# Swapping side chains on a nanobody against a SunI-like protein

The starting design was a 118-residue nanobody modelled against strands and loops of its target, the sublancin immunity protein SunI-like PH domain-containing protein from Bacillaceae.

Target sequence (possibly one domain of the protein): MEPKVIDDGQNIIIKWQFSKIVIPSEGIKEVLSDDTYGGNDPKALRIGFPYGSTDRVLLRTNEGNYLIYTSNPHTITKKLKKYVQ

Starting nanobody: QVQLQESGGGLVQPGGSLRLSCAASGSTISNYHVGWYRQVPGKERELVATIDTGGRTVFADSARGRFTISRGNAKNTVYLQMNNLKPEDTAVYYCWSQNVYNLWDQTWGQGTQVTVSS

In silico complex, binder last:
């Protein structure tokens, strides 16, 4: 099961398994696809299971970084980038 | 909350084998996805192998066919068997876990060095 990213206008809600993360949309700073992100940031909260793929979306926010594993990185990136200040 | 301690790293010749262990404490790992990542200095930490709560495994392309991951839930331990080791496998190997009921409960071990050199 992949993470689900829901946009309700004021918040980005990321659901996976039995958990959810709520991120204010105004707090989104940067959205990067899995290509050249060379950070050694062990503090980034990993969301999802890395099923046979290294497709990642790095989401930087006021409260920290999230690394989202998805088979649909373009869809998630497009959804989130409209909030990048 | 779970705490992870790796062991089994060391120096090995090309073509050799090592078995890494990751002992968990503080909670049972039965409700955790668990796995191994590795890191070469100056590069990002990369997936090696993971095993989910149902036993489904994922391997990086570089590890597929050479490495095996297993969990011993009775011993609260995760194992990585590494065969036919190559110099490019040289890295610090980190055990990782994530609670399926609480995403904020993610834990890394301190790492164990694997060096593949003649």
């Amino acid at each position: 099961m992949e993470p689900k990213v829901i946009d309700d206008g004021q918040n980005i809600i990321i659901k996976w398994q039995f958990s959810k993360i709520v991120i204010p949309s105004e707090g989104i700073k940067e959205v990067l696809s899995d290509d050249t992100y060379g950070g050694n940031d062990p503090k980034a909260l990993r969301i999802g299971f890395p099923y046979g793929s290294t497709d990642r979306v790095l989401l930087r926010t006021n409260e920290g970084n999230y690394l989202i594993y998805t088979s649909n990185p373009h869809t998630i990136t497009k959804k989130l980038k409209k909030y990048v200040q | 909350q779970v705490q992870l301690q790796e062991s089994g790293g060391g120096l090995v010749q090309p073509g050799g084998s090592l078995r890494l262990s990751c002992a968990a404490s503080g909670s049972t790992i039965s409700n955790y996805h668990v796995g191994w990542y590795r890191q070469v200095p100056g590069k990002e930490r990369e997936l090696v192998a993971t095993i989910d709560t149902g036993g489904r495994t994922v391997f990086a392309d570089s590890a597929r066919g050479r490495f095996t991951i297993s969990r011993g839930n009775a011993k609260n331990t995760v194992y990585l068997q590494m065969n036919n080791l190559k110099p490019e496998d040289t890295a610090v190997y980190y055990c990782w876990s994530q609670n399926v009921y609480n995403l904020w409960d993610q834990t890394w071990g301190q790492g164990t060095q694997v060096t593949v050199s003649s």

Residues are numbered sequentially along each chain, without an antibody numbering scheme. The binder's CDR3 loop lay along the target's Trp16 to Ile21 stretch and reached Leu45 and Arg46. CDR2 covered the target's Phe49, Pro50 and Tyr51, while CDR1 and several framework residues added further contacts.

Every structure here was predicted, and every verdict on binding was computed from those structures rather than measured. Each mutant was built from, and compared with, the best design so far, called the current lead.

## p.Val100Ser

Val100, in the binder's CDR3, rested against the target's Gln17. Swapping it for serine left predicted affinity about the same, so valine stayed. Serine only grazed the target's Gln17 and Phe18, suggesting that the lost packing had contributed little.

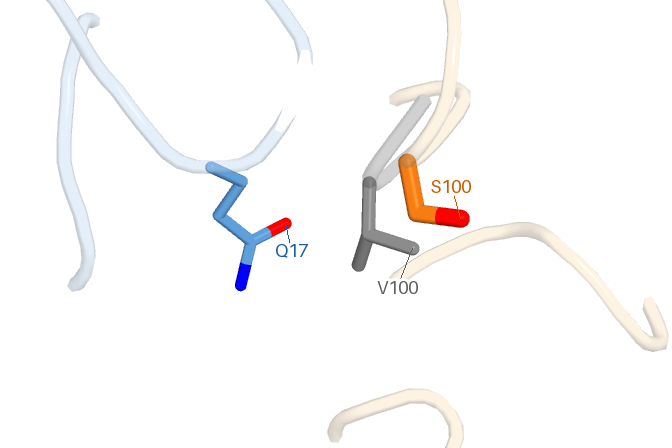
The p.Val100Ser swap beside the target's Gln17, with the old side chain gray, the new one orange and the target blue. The close-ups each come from a single predicted structure, whose polar contacts are dashed; the description keeps to bonds found in a majority of the models.

## p.Leu103Arg

Further along CDR3, Leu103 touched the target's Trp16, Ser19 and Ile21, with a backbone hydrogen bond to Ser19. The arginine mutant came out behind in the prediction and was dropped. It could not be placed reliably, perhaps because a charge suits this largely hydrophobic patch poorly.

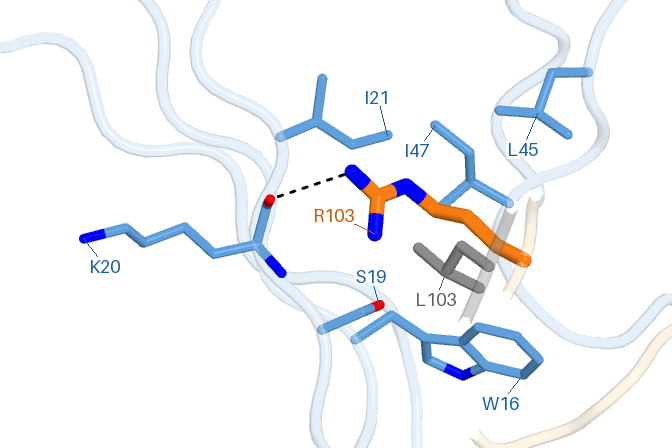
The p.Leu103Arg swap among the target's Trp16, Ser19 and Ile21.

## p.Leu103Ile

The same leucine, against the target's Trp16, Ser19 and Ile21, next became isoleucine. Predicted affinity increased, making this the current lead. Isoleucine kept those contacts and also reached the target's Leu45 and Ile47. Branching nearer the backbone may have fitted the patch better, although the binder's Val100 and Tyr101 gave up contacts.

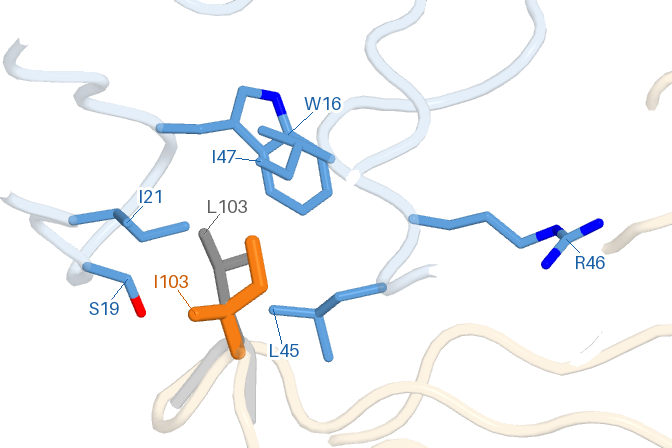
The p.Leu103Ile swap with the target's Trp16, Ile21, Leu45 and Ile47.

## p.Asp52Gly

In CDR2, Asp52 leaned on the target's Phe49 and hydrogen-bonded to Tyr51. With glycine there, the nanobody was predicted to bind far more weakly, and aspartate was retained. No dependable binding arrangement emerged. Losing the side chain may have both removed contacts and loosened the loop.

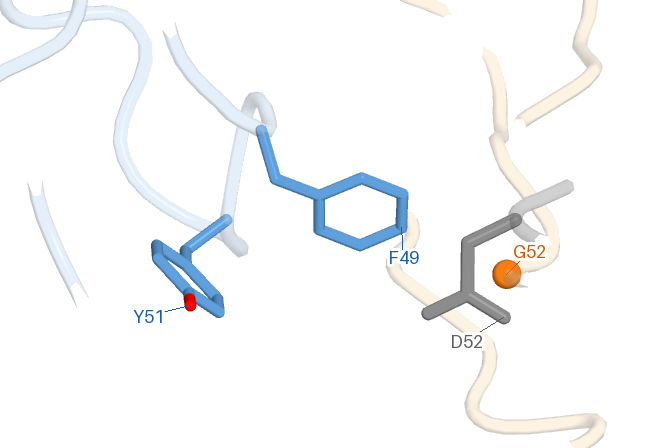
The p.Asp52Gly swap near the target's Phe49 and Tyr51.

## p.Thr50Leu

The binder's Thr50, which also touched the target's Phe49, was changed to leucine. The prediction was roughly level, and the current lead stood. Leucine additionally reached the target's Pro50, but with contacts shifting elsewhere too, the extra packing brought no clear benefit.

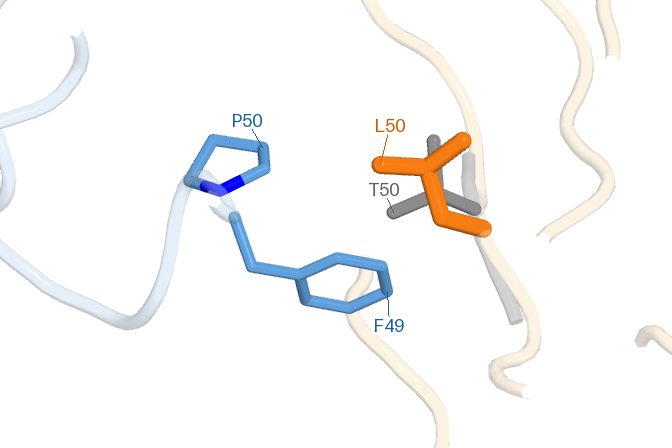
The p.Thr50Leu swap against the target's Phe49 and Pro50.

## p.Ile103Gly

Glycine replaced the binder's Ile103, which sat among the target's Trp16, Ser19, Ile21, Leu45 and Ile47. Predicted affinity decreased sharply, and the swap was discarded. The mutant had no convincing placement, consistent with this side chain serving as a hydrophobic anchor.

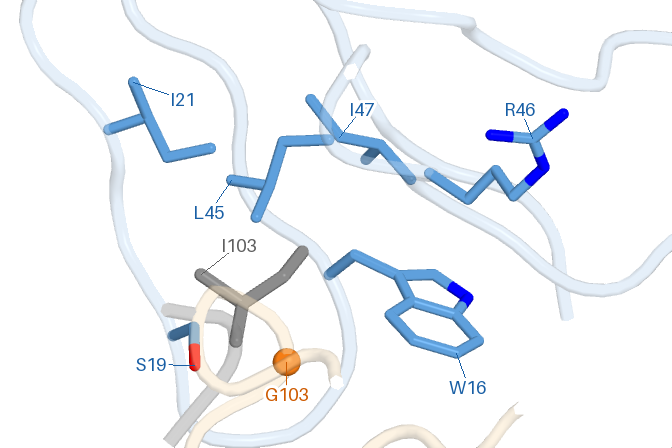
The p.Ile103Gly mutant laid onto the earlier design's pose, near the target's Trp16, Ile21 and Ile47.

## p.Ile103Pro

Besides filling that patch, the binder's Ile103 made a backbone hydrogen bond to the target's Ser19. Proline in its place was predicted to destabilize the complex greatly, so isoleucine remained. The resulting pose was uncertain. Proline lacks an amide hydrogen and constrains the backbone, so it may have distorted the loop while filling less space.

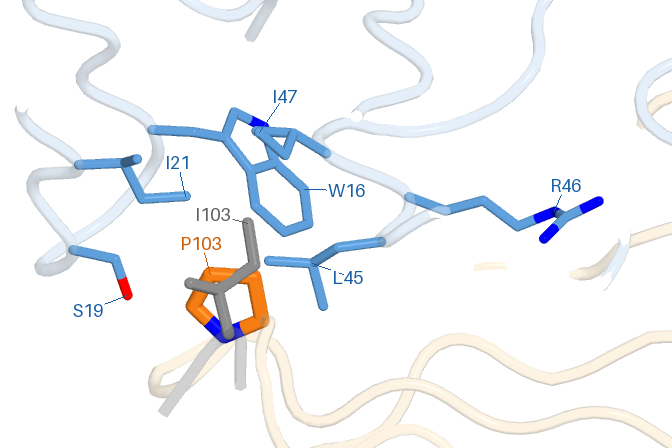
The p.Ile103Pro swap beside the target's Trp16, Ser19 and Ile21.

## p.Arg56Trp, p.Val100Ser and p.Tyr101Glu

This mutant put tryptophan at the binder's Arg56, which touched the target's Tyr51, and serine and glutamate at the binder's Val100 and Tyr101, both against the target's Phe18. It came out far behind in the prediction and was set aside. No trustworthy pose was found. Stripping the cover from Phe18 is a possible cause, but the three effects cannot be separated.

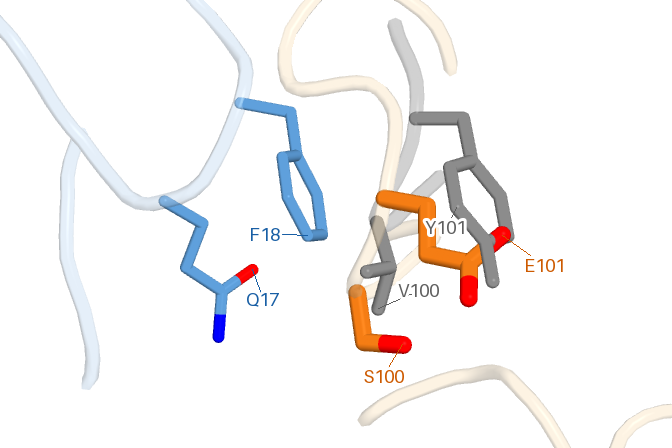
The p.Tyr101Glu and p.Val100Ser swaps by the target's Gln17 and Phe18.

## p.Trp104Arg

Trp104 in CDR3 lay on the target's Ile21 and Leu45. The arginine mutant was predicted to bind more tightly and became the current lead. Arginine preserved that packing while adding a salt bridge to the target's Glu63 and a hydrogen bond to Tyr66. Its hydrocarbon stem probably suited the greasy surface, while its charged tip reached the polar rim.

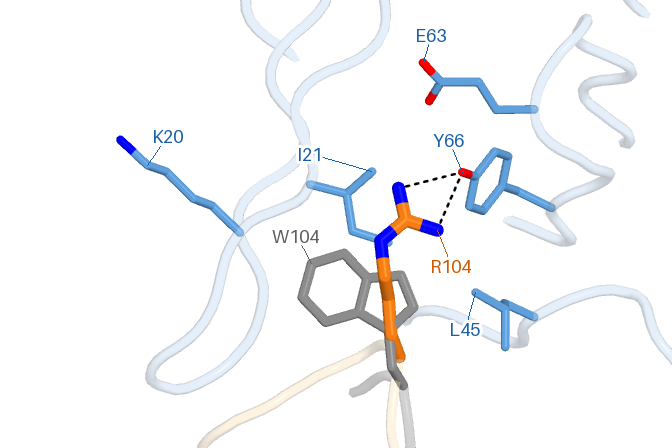
The p.Trp104Arg swap with the target's Ile21, Leu45, Glu63 and Tyr66.

## p.Arg104His

Histidine then replaced the binder's new Arg104, the partner of the target's Glu63 and Tyr66. Predicted affinity decreased, so arginine stayed. Histidine still met the target's Ile21 and Leu45 but made neither polar link, probably because it is shorter and mostly uncharged.

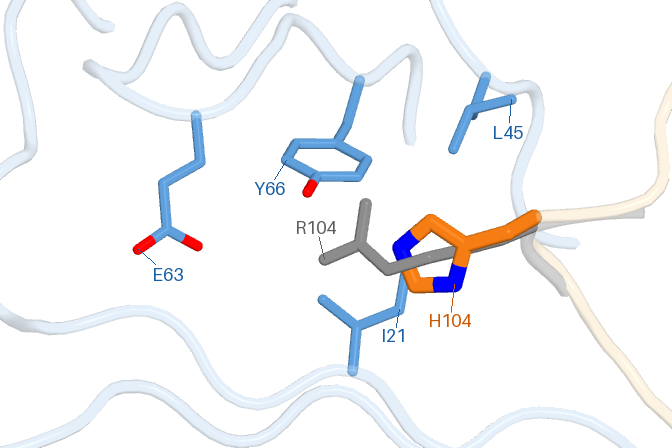
The p.Arg104His swap near the target's Ile21, Leu45, Glu63 and Tyr66.

## p.Arg104Tyr

The same arginine, spanning the target's Ile21, Leu45, Glu63 and Tyr66, was swapped for tyrosine. This mutant fell behind in the prediction and was not kept. Only the packing on Ile21 and Leu45 survived at this position, suggesting that a hydroxyl on a rigid ring could not stand in for arginine's tip.

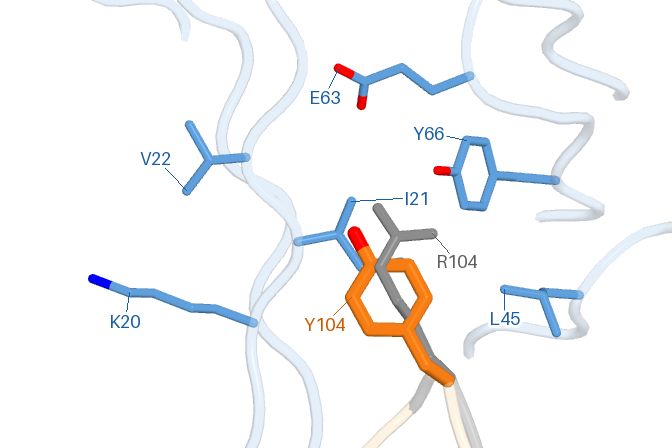
The p.Arg104Tyr swap among the target's Ile21, Leu45, Glu63 and Tyr66.

## p.His33Ser, p.Gln98Leu and p.Ile103Leu

The binder's His33, in CDR1 against the target's Gln17 and Phe49, became serine. Its Gln98, hydrogen-bonded to the target's Trp16 and Arg46 backbone, became leucine, as did its Ile103 in the hydrophobic patch. Together the swaps were predicted to stabilize the complex, and all three entered the current lead.

Ser33 scarcely reached the target's Phe49. Leu98 traded hydrogen bonds for packing on the target's Trp16 and Gln17, and Leu103 kept isoleucine's contacts while adding Gln17. A more hydrophobic surround for Trp16 may have helped, but no single swap can take the credit. Leucine had earlier trailed isoleucine at position 103, so either its context mattered or the other swaps outweighed its cost.

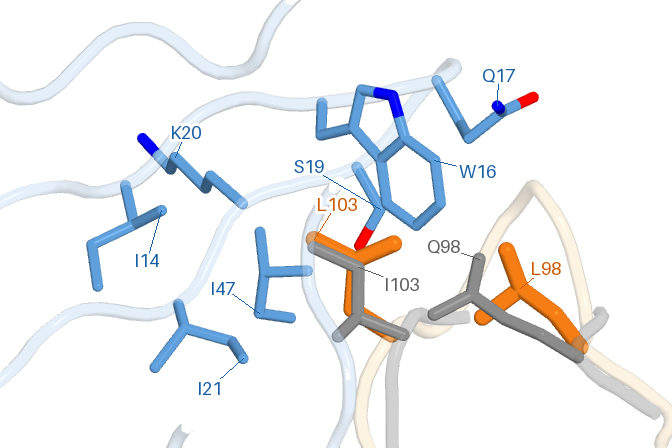
The p.Ile103Leu and p.Gln98Leu swaps around the target's Trp16, Gln17 and Ile21.

## p.Val100His

By now the binder's Val100 touched the target's Gln17 and Phe18, with a hydrogen bond between its backbone and that of Phe18. Histidine here lowered predicted affinity and was rejected. It kept the backbone bond and gained a hydrogen bond to Gln17, but no longer packed against Phe18. That loss, with others elsewhere, may have outweighed the new bond.

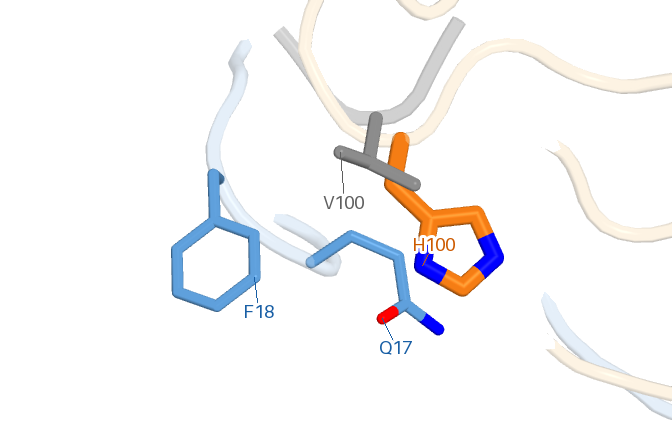
The p.Val100His swap beside the target's Gln17 and Phe18.

## p.Arg104Trp

In the current lead, Arg104 rested on the target's Ile21 and Leu45 and hydrogen-bonded to Tyr66. With tryptophan restored, the mutant was predicted to bind much more weakly, and arginine held its place. Tryptophan kept the packing but lacked the Tyr66 bond, and framework hydrogen bonds to the target's Asn40 and Pro42 also vanished. This lead's model showed no salt bridge to the target's Glu63, so arginine's advantage probably went beyond charge pairing.

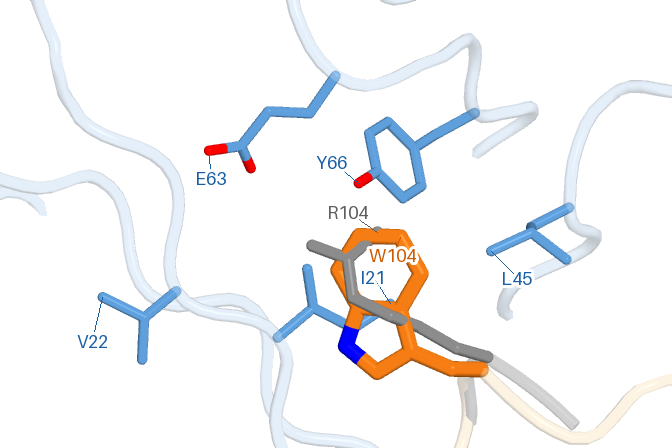
The p.Arg104Trp swap with the target's Ile21, Leu45, Glu63 and Tyr66.

## p.Val58Gly

Val58 in CDR2, which leaned on the target's Tyr51, was changed to glycine. The mutant came out ahead in the prediction and took over as the current lead. Glycine hardly met Tyr51, but the binder's Leu47 now reached the target's Phe49 and Tyr51, and the binder's Thr50 hydrogen-bonded to that tyrosine. Removing bulk may have let this target loop settle closer, although the binder's Leu103 lost its backbone bond to the target's Ser19.

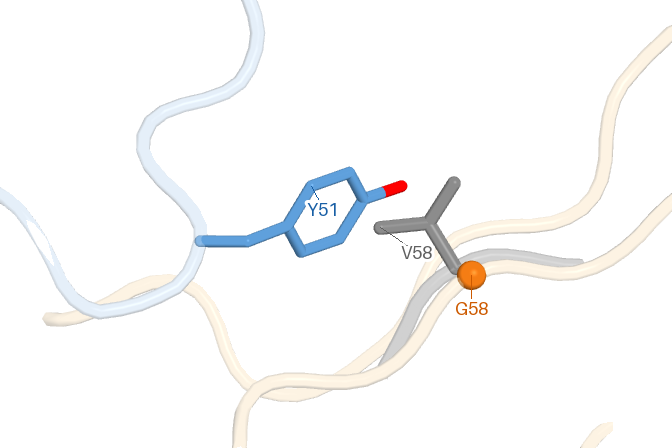
The p.Val58Gly swap next to the target's Tyr51.

## p.Phe59Val

The binder's neighbouring Phe59, in glancing contact with the target's Tyr51, became valine. Predicted affinity was essentially unchanged, and phenylalanine stayed. Valine made similarly faint contact, suggesting that this position lay at the fringe of the interface.

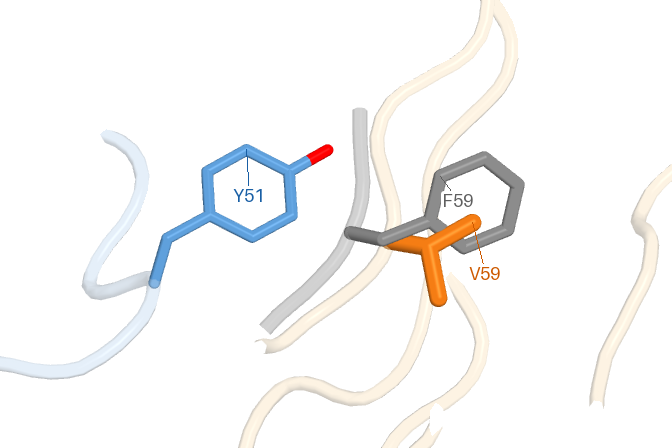
The p.Phe59Val swap near the target's Tyr51.

## p.Leu103Met

The binder's Leu103 was nestled among the target's Trp16, Gln17, Ser19, Lys20, Ile21 and Ile47. Methionine was predicted to destabilize the complex and was not adopted. It gained the target's Lys15 and a backbone bond to Ser19 but lost Gln17, while the binder's Tyr101 lost its own Ser19 bond. A flexible, unbranched chain may fit here less snugly than a branched one.

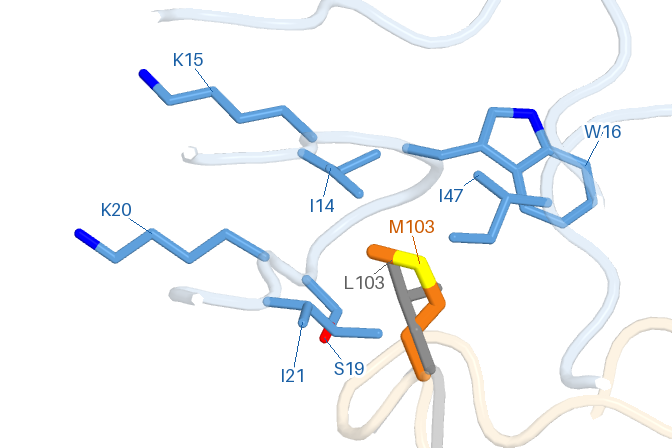
The p.Leu103Met swap among the target's Lys15, Trp16, Ser19 and Ile21.

## p.Tyr101Arg

Tyr101 in CDR3 lay against the target's Phe18 and made a backbone hydrogen bond to Ser19. The arginine mutant finished about level in the prediction, leaving the current lead in place. The bond persisted without the packing, which suggests that the aromatic ring was dispensable in this setting.

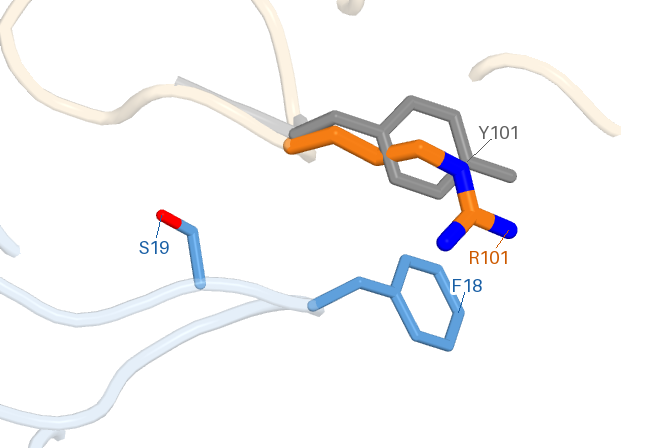
The p.Tyr101Arg swap by the target's Phe18 and Ser19.

## The final design and what this target wants

The best design overall carried p.His33Ser, p.Val58Gly, p.Gln98Leu and p.Trp104Arg, with position 103 back at leucine. It was predicted to bind far more tightly than the start, and its interface was modelled with confidence.

Final nanobody: QVQLQESGGGLVQPGGSLRLSCAASGSTISNYSVGWYRQVPGKERELVATIDTGGRTGFADSARGRFTISRGNAKNTVYLQMNNLKPEDTAVYYCWSLNVYNLRDQTWGQGTQVTVSS

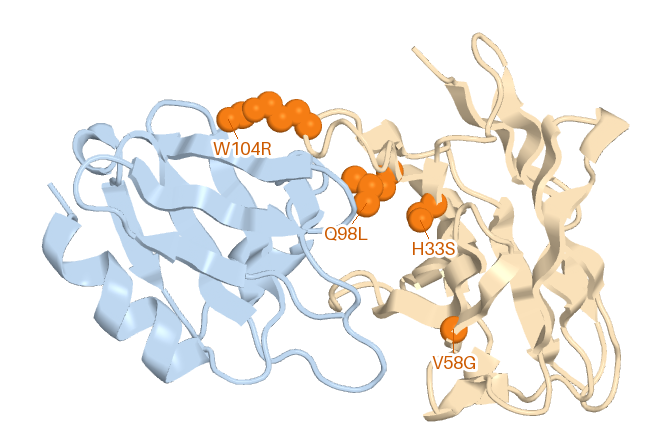
The whole final complex, with the target pale blue, the binder pale orange and side chains that differ from the start as orange spheres.

The predictions favor a branched hydrophobic side chain, leucine or isoleucine, at binder position 103, set against the target's Trp16, Ile21 and Ile47. At 104 they favor arginine, which can cross the target's Ile21 and Leu45 to reach Tyr66 and Glu63. Valine suits position 100, while Leu98 and Ser33 are supported only as part of a combination.

Around the target's Phe49 to Tyr51 loop, the models prefer glycine at binder position 58, with the binder's Leu47, Thr50 and Trp96 supplying the packing. The binder's Glu44, Gln106 and Trp108 also hold the modelled interface, though they were never varied.

The predictions argue against glycine, proline, arginine or methionine at binder position 103, aromatic rings at 104 and histidine at 100. They also disfavor glycine at 52, although that was tested only in an earlier lead, where the aspartate directly engaged the target.